The target is a DUF1579 family protein from a Cyclobacteriaceae bacterium.

Target sequence: MKLTLKILAVLLTLGAQLKAQESPMAVKTKIDKLSSLVGTWEGTGWYQQGPDKRYEIRQTENVESKLNGTLLLVEGRGFVNDSLAFNAMAFFSYNPYKKQYVIESHLMDGKATVATGSFRENGSFEWGFTFPNNQGQIRYIITFDENNWHESGEYSRDGNQWFKTFEMNLTKKD

Starting nanobody, numbered sequentially along the chain: DVQLQASGGGSVQAGGSLRLSCVASQNLYPFFSMGWYRQVPGSQRERVALIFMSITDYAGSVEGRFTISRDNAKNSIYLQMNNLKPEDSAVYYCRATFPDTYWGQGTQVTVSS

Co-folded model of the target and the binder:
Amino acid sequence: MKLTLKILAVLLTLGAQLKAQESPMAVKTKIDKLSSLVGTWEGTGWYQQGPDKRYEIRQTENVESKLNGTLLLVEGRGFVNDSLAFNAMAFFSYNPYKKQYVIESHLMDGKATVATGSFRENGSFEWGFTFPNNQGQIRYIITFDENNWHESGEYSRDGNQWFKTFEMNLTKKD
Amino acid sequence: DVQLQASGGGSVQAGGSLRLSCVASQNLYPFFSMGWYRQVPGSQRERVALIFMSITDYAGSVEGRFTISRDNAKNSIYLQMNNLKPEDSAVYYCRATFPDTYWGQGTQVTVSS
């Protein structure tokens, strides 16, 4: 009886070691699905602010693969009339235990946000977050290939009716 | 819902200065466009100044005299109004939009000759 318990404990620790070994492989495979985003990008877009103002933008995105392909480092810059209007730096990673992509962003005002993301059935990538206190949600939808990056941002108060507030179309440089 | 509380209006002589404040009930950065509109009786509200992220925009009649700014830690925007003219007399309204539009109650600005 005691010998069988010791044998079982050894088998359980071996199984845990095998699962831990597999997690880095699963993360790299999941991040590789975003690898066409790696590179330097430029294009145009817009931000819509209610019914009376649309801001036309020039956008750049720089994407680097880091940590042996387990992390993407993204820096986005949006310009209005050649002045920097928006700048964010983000890390795209994957949580293999929750089976979710994680997007950690840092903004010009020094604040940080954490979002989650996943691939949609049509192959586009959706990410976003929910505001507290039933104040709605933001989603970003990325459709991409090796040379094209289309992204839209949408707001919904109730999860049913969505309003597009951002769009960009980028092409890869270099 | 977003609630906006505007303050800082008053009476000044031409050439004077005032500073308007608008406090929001929650943090609106970066998604809301915020700003100031003004209205004289019998007219439509007119845009005075907007702020969105790092972008500012002014009506031509106030450019160079008025400055919009934001303090995200206080959920607030401000309108510094310098070199005031009698034609700047109006009720000033704070507005926030994303995508729905929310208005504060007005604050009266009166500029005498």

All structures and outcomes here were computed by a model, and none has been tested experimentally.

Once the change Y29K was in the binder's CDR1, predicted affinity was much lower. Tyr29 had packed against the target's Leu107 and Asp109, and with lysine the binder had no reliable pose. A flexible, charged chain was probably a poor substitute for a broad ring, even with an aspartate nearby. The starting sequence remained the working design.

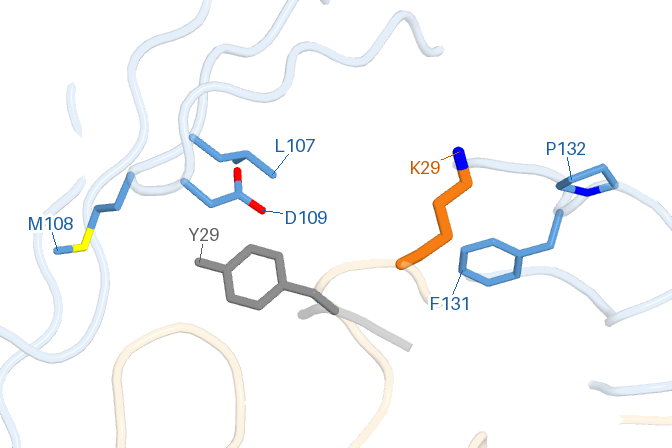
Y29K near the target's Leu107 and Asp109, with the old side chain gray, the new one orange and target residues blue. Each close-up shows one of several predicted models, with close polar atoms joined by dashes; a bond that most other predictions lack is treated as absent in the text.

Judged against the working design, N27Y in CDR1 made no appreciable difference to predicted binding. Asn27 had only grazed the target's Lys111, whereas tyrosine packed against it and hydrogen-bonded to Asp109. However, the binder's Tyr29 lost its own contact with Asp109, among other rearrangements, so gains and losses may have cancelled. The change was dropped.

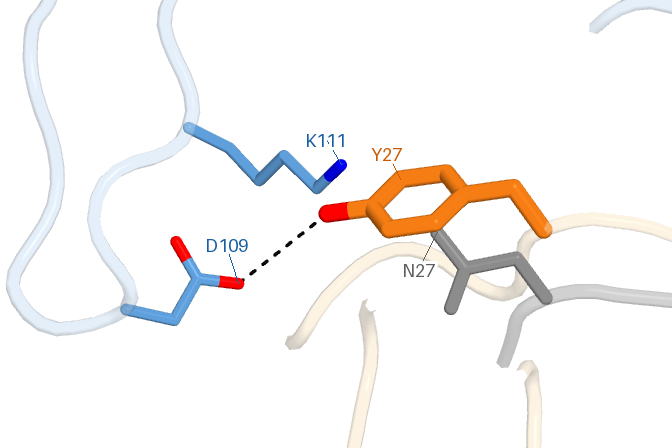
N27Y beside the target's Asp109 and Lys111.

The F31P mutant, also in CDR1, roughly preserved modelled binding. Phe31 had packed against the target's Phe129, Phe131 and Ile138, with a backbone hydrogen bond to Gln49. Proline instead touched Tyr155 in a shifted pose, while the binder's Tyr29 reached the target's Phe131 and Pro132. That new arrangement may have compensated for the missing ring. Phe31 stayed.

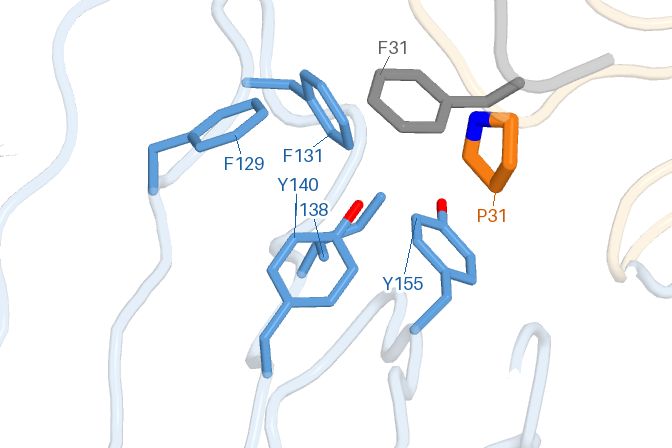
F31P with the target's Phe129, Phe131, Ile138 and Tyr155.

With Y29R and S33I in CDR1 and L50D in CDR2, predicted affinity fell sharply. Ser33 had lain against the target's Gln49, while Leu50 had no consistent contact. The mutant found no dependable pose and was discarded. Replacing Tyr29 with a positive residue echoed the lysine result, but any of these changes could have contributed.

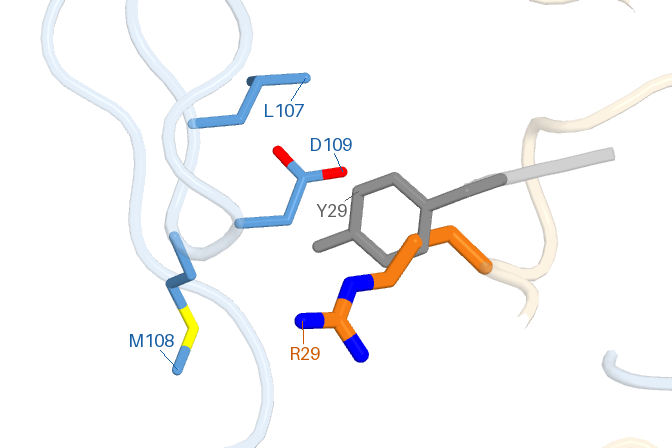
Y29R near the target's Leu107, Met108 and Asp109.

Compared with the working design, I55F in CDR2 greatly diminished predicted binding. Ile55 had fitted against the target's Tyr55, Val80 and Ala85, and with phenylalanine the model could not place the binder confidently. Both side chains are hydrophobic, so the rigid ring's size or shape was the likelier problem. Isoleucine was retained.

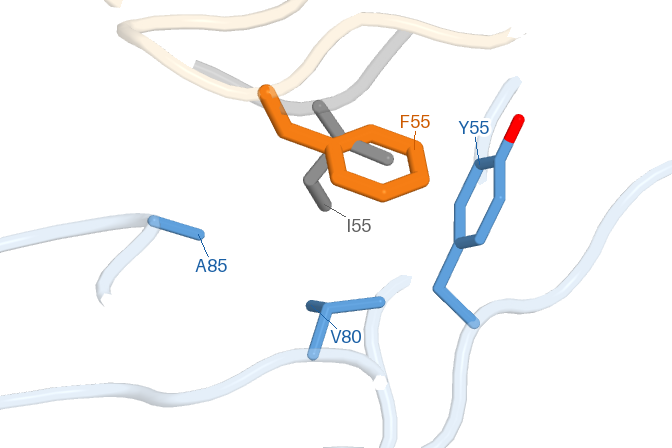
I55F among the target's Tyr55, Val80 and Ala85.

The next step gave the CDR1 mutant L28F, with enhanced predicted binding. Leu28 had made no lasting contact, but phenylalanine packed against the target's Phe131 and Gln135, and the binder's Phe31 picked up the target's Tyr140. The larger side chain may have helped seat the loop on this aromatic surface. This became the working design.

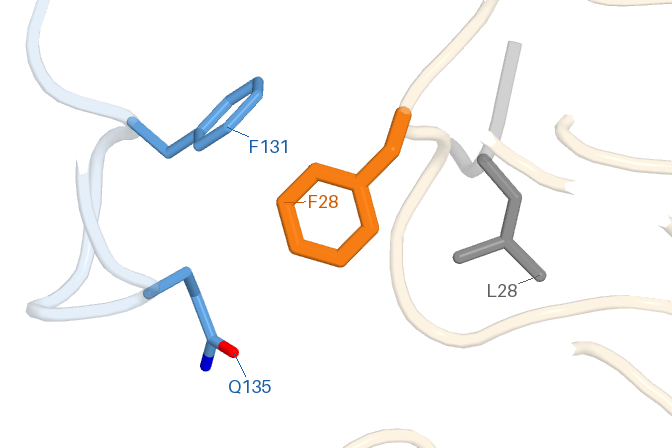
L28F beside the target's Phe131 and Gln135.

Once I55L was in CDR2, computed affinity was essentially unchanged. Leucine covered the same target residues as isoleucine: Tyr55, Val80 and Ala85. Taken with the phenylalanine result, this suggested a site suited to a medium aliphatic side chain, with either kind of branching. The change was not kept.

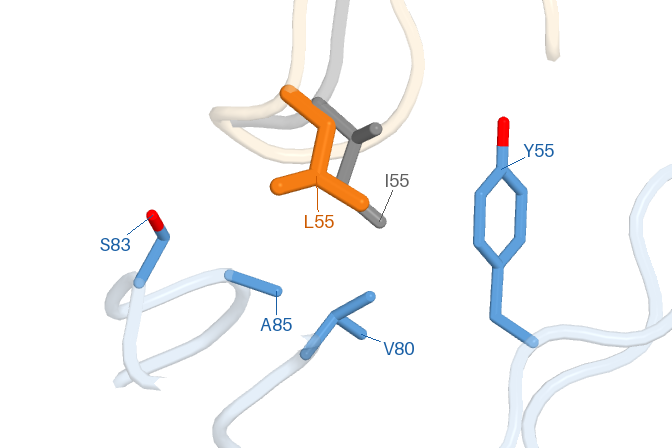
I55L among the target's Tyr55, Val80 and Ala85.

Against the working design, Y29M and S33Y in CDR1 with F98Y in CDR3 gave far weaker predicted binding. No reliable pose remained. Besides altering Tyr29 and enlarging Ser33, the set added a hydroxyl to Phe98, which had packed on the target's Phe131, Ile138, Tyr155 and Thr165. Crowding or a buried polar group might have been responsible, but the effects could not be separated. All were dropped.

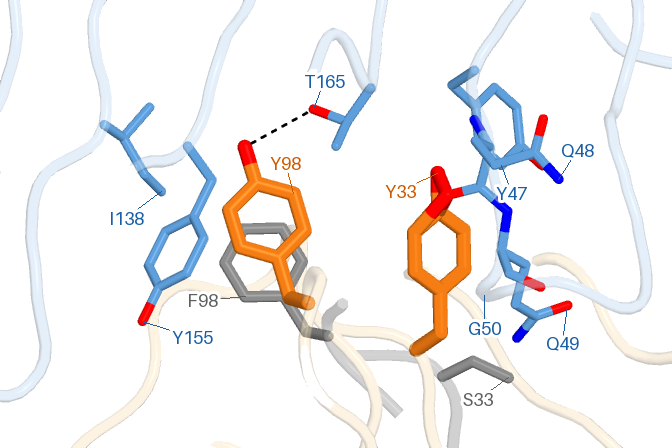
F98Y and S33Y with the target's Gln49, Ile138, Tyr155 and Thr165.

In the F28T mutant, modelled binding was greatly diminished. Threonine did not keep the ring's contacts with the target's Phe131 and Gln135. Its CDR1 neighbours also suffered: Tyr29, Pro30 and Phe31 lost the target's Leu107, Phe86 and Tyr140, respectively. A small polar residue here seemed to unsettle the loop, so Phe28 stayed.

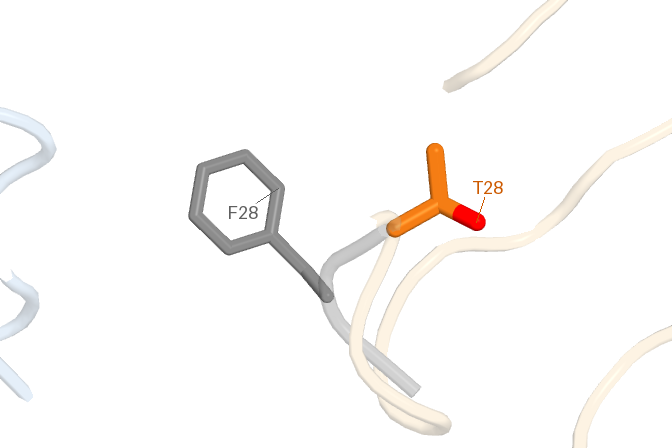
F28T, with the old binder laid onto the new pose and no target residue close enough to draw.

With S54L in CDR2, predicted affinity was higher. Ser54 had packed on the target's Ala85 and hydrogen-bonded to its backbone. Leucine gave up the hydroxyl's bond but kept the backbone-to-backbone one, and extended the packing to the target's Leu84 and Met108. Covering those nonpolar side chains probably outweighed the polar loss. The change joined the working design.

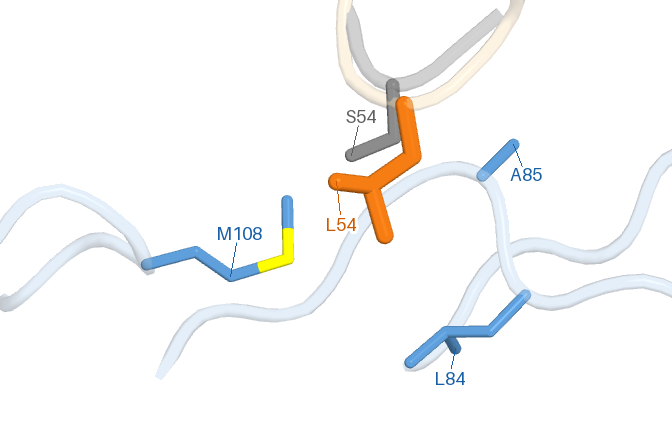
S54L beside the target's Leu84, Ala85 and Met108.

Relative to the working design, T97V in CDR3 left predicted binding about level. Threonine and valine have similar shapes, and each only brushed the target's Gln49 and Gly50. The hydroxyl apparently contributed little, and the change was not adopted at this step.

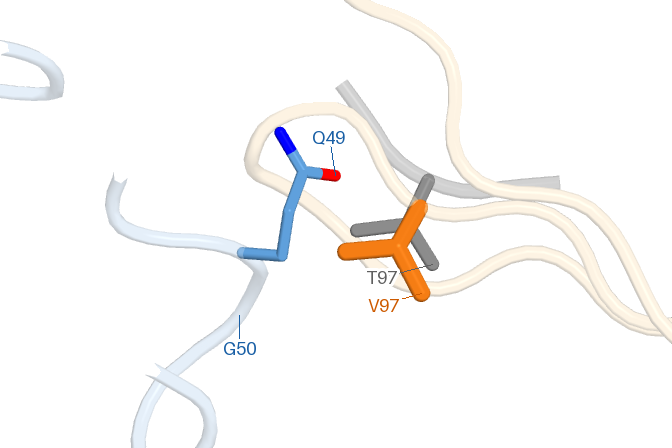
T97V near the target's Gln49 and Gly50.

The Y29N mutant showed diminished predicted binding. Asparagine left the target's Leu107 and Asp109, instead touching Phe131 and hydrogen-bonding to Gln135. The binder's Phe28 lost those same partners, and its Pro30 lost the target's Phe86. The new polar contact apparently could not repay the disrupted CDR1 packing, so tyrosine stayed.

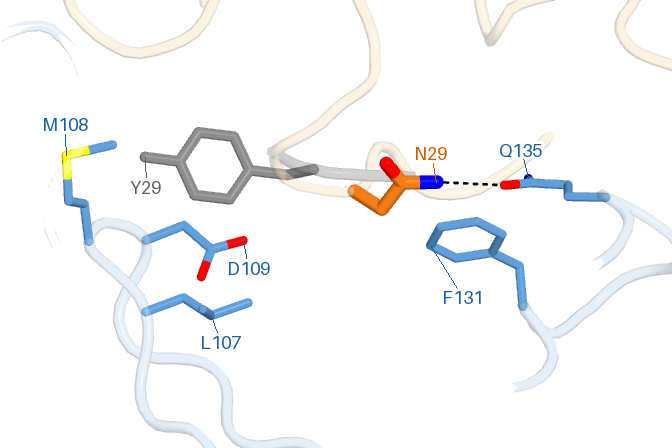
Y29N with the target's Leu107, Asp109, Phe131 and Gln135.

Once Y29W and F31Y in CDR1 and R95S in CDR3 were in the sequence, computed affinity was lower. Tryptophan still packed on the target's Leu107 and Asp109. Tyr31 kept the target's Phe131 and Ile138 and added Phe129, but lost the backbone bond to Gln49. Ser95 lacked arginine's faint contact with the target's Asp52. Keeping aromatic rings was not enough, though no single change could be blamed, and the set was discarded.

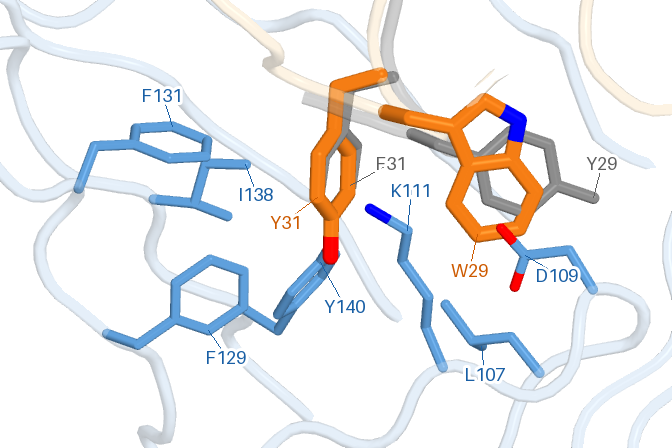
F31Y and Y29W with the target's Leu107, Asp109, Phe129, Phe131 and Ile138.

Judged against the working design, P99V in CDR3 improved predicted binding. Proline had packed on the target's Tyr155, and valine reached Phe163 as well. The neighbouring Phe98 gained a backbone hydrogen bond to the target's Gly50 and packing on Thr165, while losing Phe131. Removing proline's constraint may have let the loop settle more closely. Val99 was carried forward.

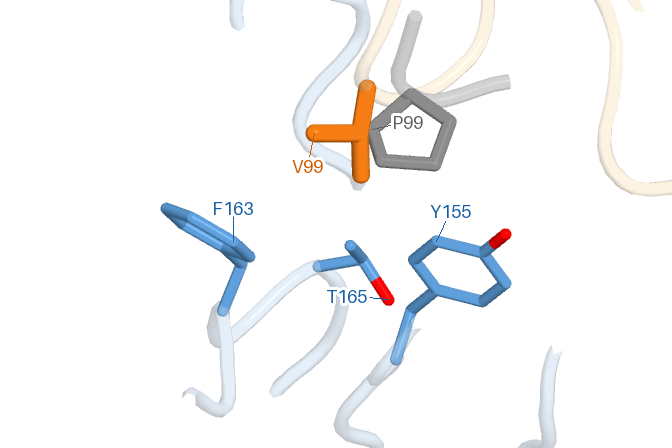
P99V beside the target's Tyr155, Phe163 and Thr165.

The CDR1 mutant S33R had about the same modelled binding. Arginine kept serine's packing and backbone bond with the target's Gln49, extended to Lys53 and Tyr55, and hydrogen-bonded to the latter. Its positive charge also lay close to that of Lys53, which may have offset the added contacts. The change was left out.

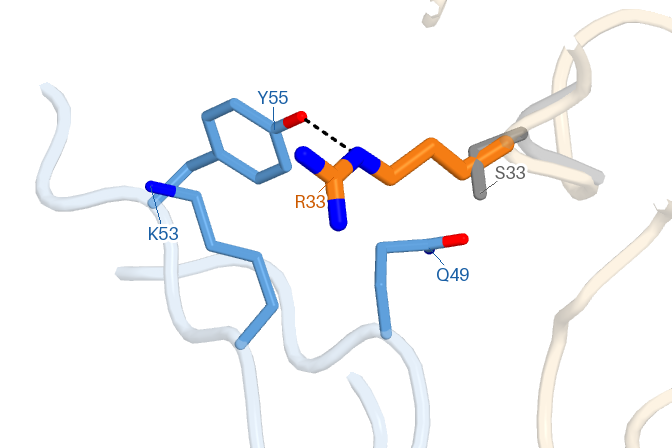
S33R with the target's Gln49, Lys53 and Tyr55.

When Y29N was tried again, now alongside Val99, predicted affinity was again lower. Asparagine traded the target's Leu107 and Asp109 for Phe131, and the binder's Pro30 once more lost the target's Phe86. The repetition strengthened the inference that the tyrosine ring helped position CDR1, and it was retained.

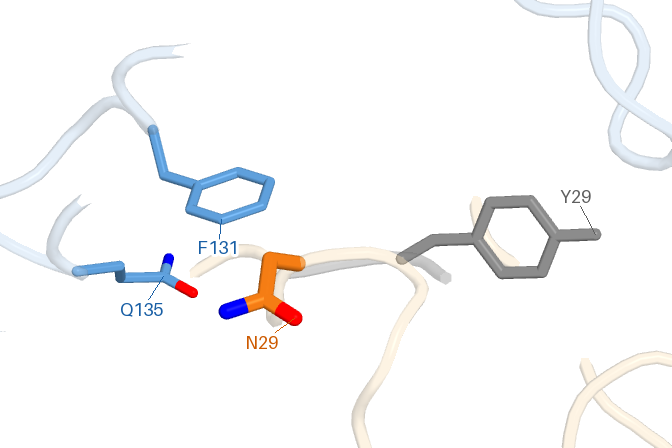
Y29N near the target's Phe131 and Gln135, with the old binder laid onto the new pose.

Compared with the working design, F28V produced no clear difference in predicted binding. By this step Phe28 no longer held a consistent target contact, and valine made none either. The contrast with threonine could reflect valine's nonpolar character or the intervening changes, and the contacts did not settle which. Phe28 stayed.

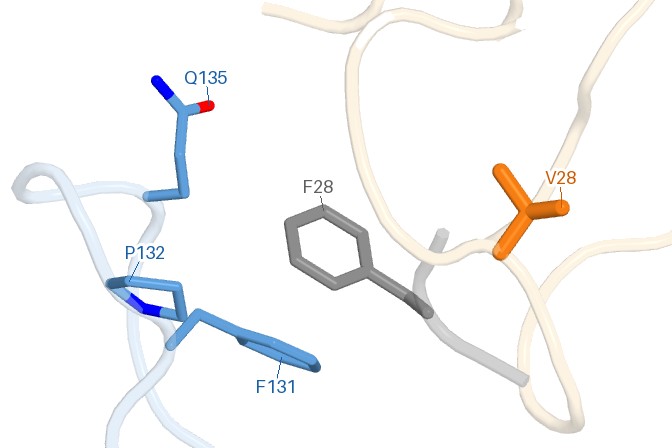
F28V near the target's Phe131, Pro132 and Gln135.

The mutant combining S33G in CDR1, L50I in CDR2 and T97V in CDR3 had enhanced predicted binding. Glycine gave up serine's packing on the target's Gln49 but kept the backbone bond, while Val97 now packed on that glutamine. Ile50, like leucine, only skimmed the target's Tyr55. Removing the serine side chain may have made room for valine, which had been neutral alone, but individual credit could not be assigned. The whole set entered the working design.

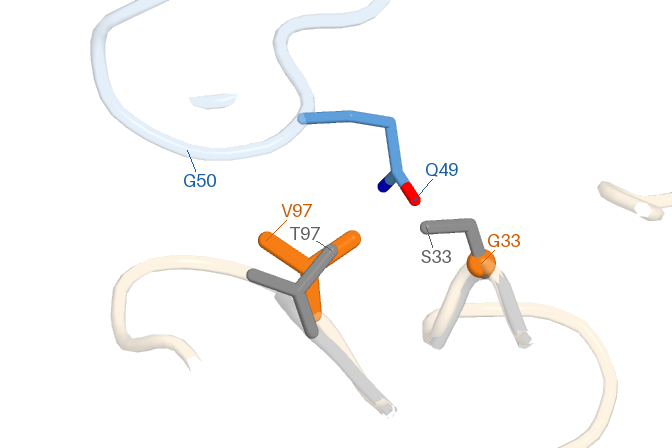
S33G and T97V beside the target's Gln49 and Gly50.

That design was the best overall. It carried L28F, S33G, L50I, S54L, T97V and P99V, had a confidently modelled interface, and was predicted to bind far better than the starting nanobody.

Final sequence: DVQLQASGGGSVQAGGSLRLSCVASQNFYPFFGMGWYRQVPGSQRERVAIIFMLITDYAGSVEGRFTISRDNAKNSIYLQMNNLKPEDSAVYYCRAVFVDTYWGQGTQVTVSS

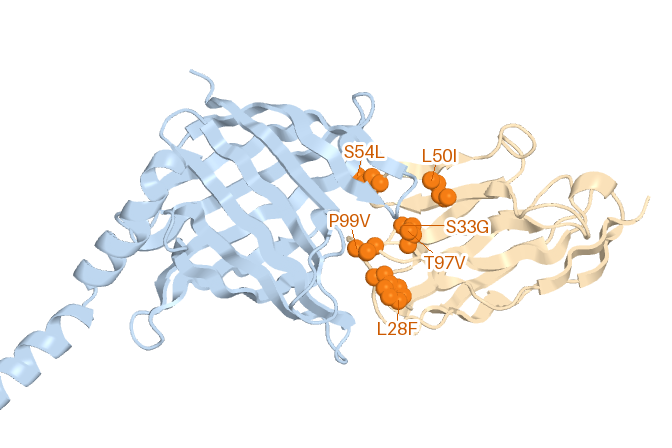
The whole final complex, with the target pale blue, the binder pale orange and side chains that differ from the start as orange spheres.

For this target, the predictions favored broad hydrophobic packing supported by backbone hydrogen bonds to its Gln49, Gly50 and Ala85. In CDR1, they favored tyrosine at position 29 against the target's Leu107 and Asp109, with Pro30 beside it on the target's Phe86. Phe31 covered the target's Phe129, Phe131 and Ile138, although proline was tolerated in a different pose. Position 28 did best with a nonpolar residue, and glycine at 33 worked in combination with Ile50 and Val97.

In CDR2, the favored residues were leucine at 54 for the target's Leu84 and Met108, and isoleucine or leucine at 55 for its Tyr55, Val80 and Ala85. The binder's Phe52 and Met53 packed on the target's Tyr47 but were never varied. In CDR3, the models favored Phe98 against the target's Ile138, Tyr155 and Thr165, and valine at 99 to reach its Phe163.

The predictions argued against lysine or asparagine at binder position 29, threonine at 28 and phenylalanine at 55. Extra side-chain hydrogen bonds, as at positions 27 and 33, brought no predicted gain. The single changes that helped all extended nonpolar contact with the target while leaving most of the surrounding packing intact.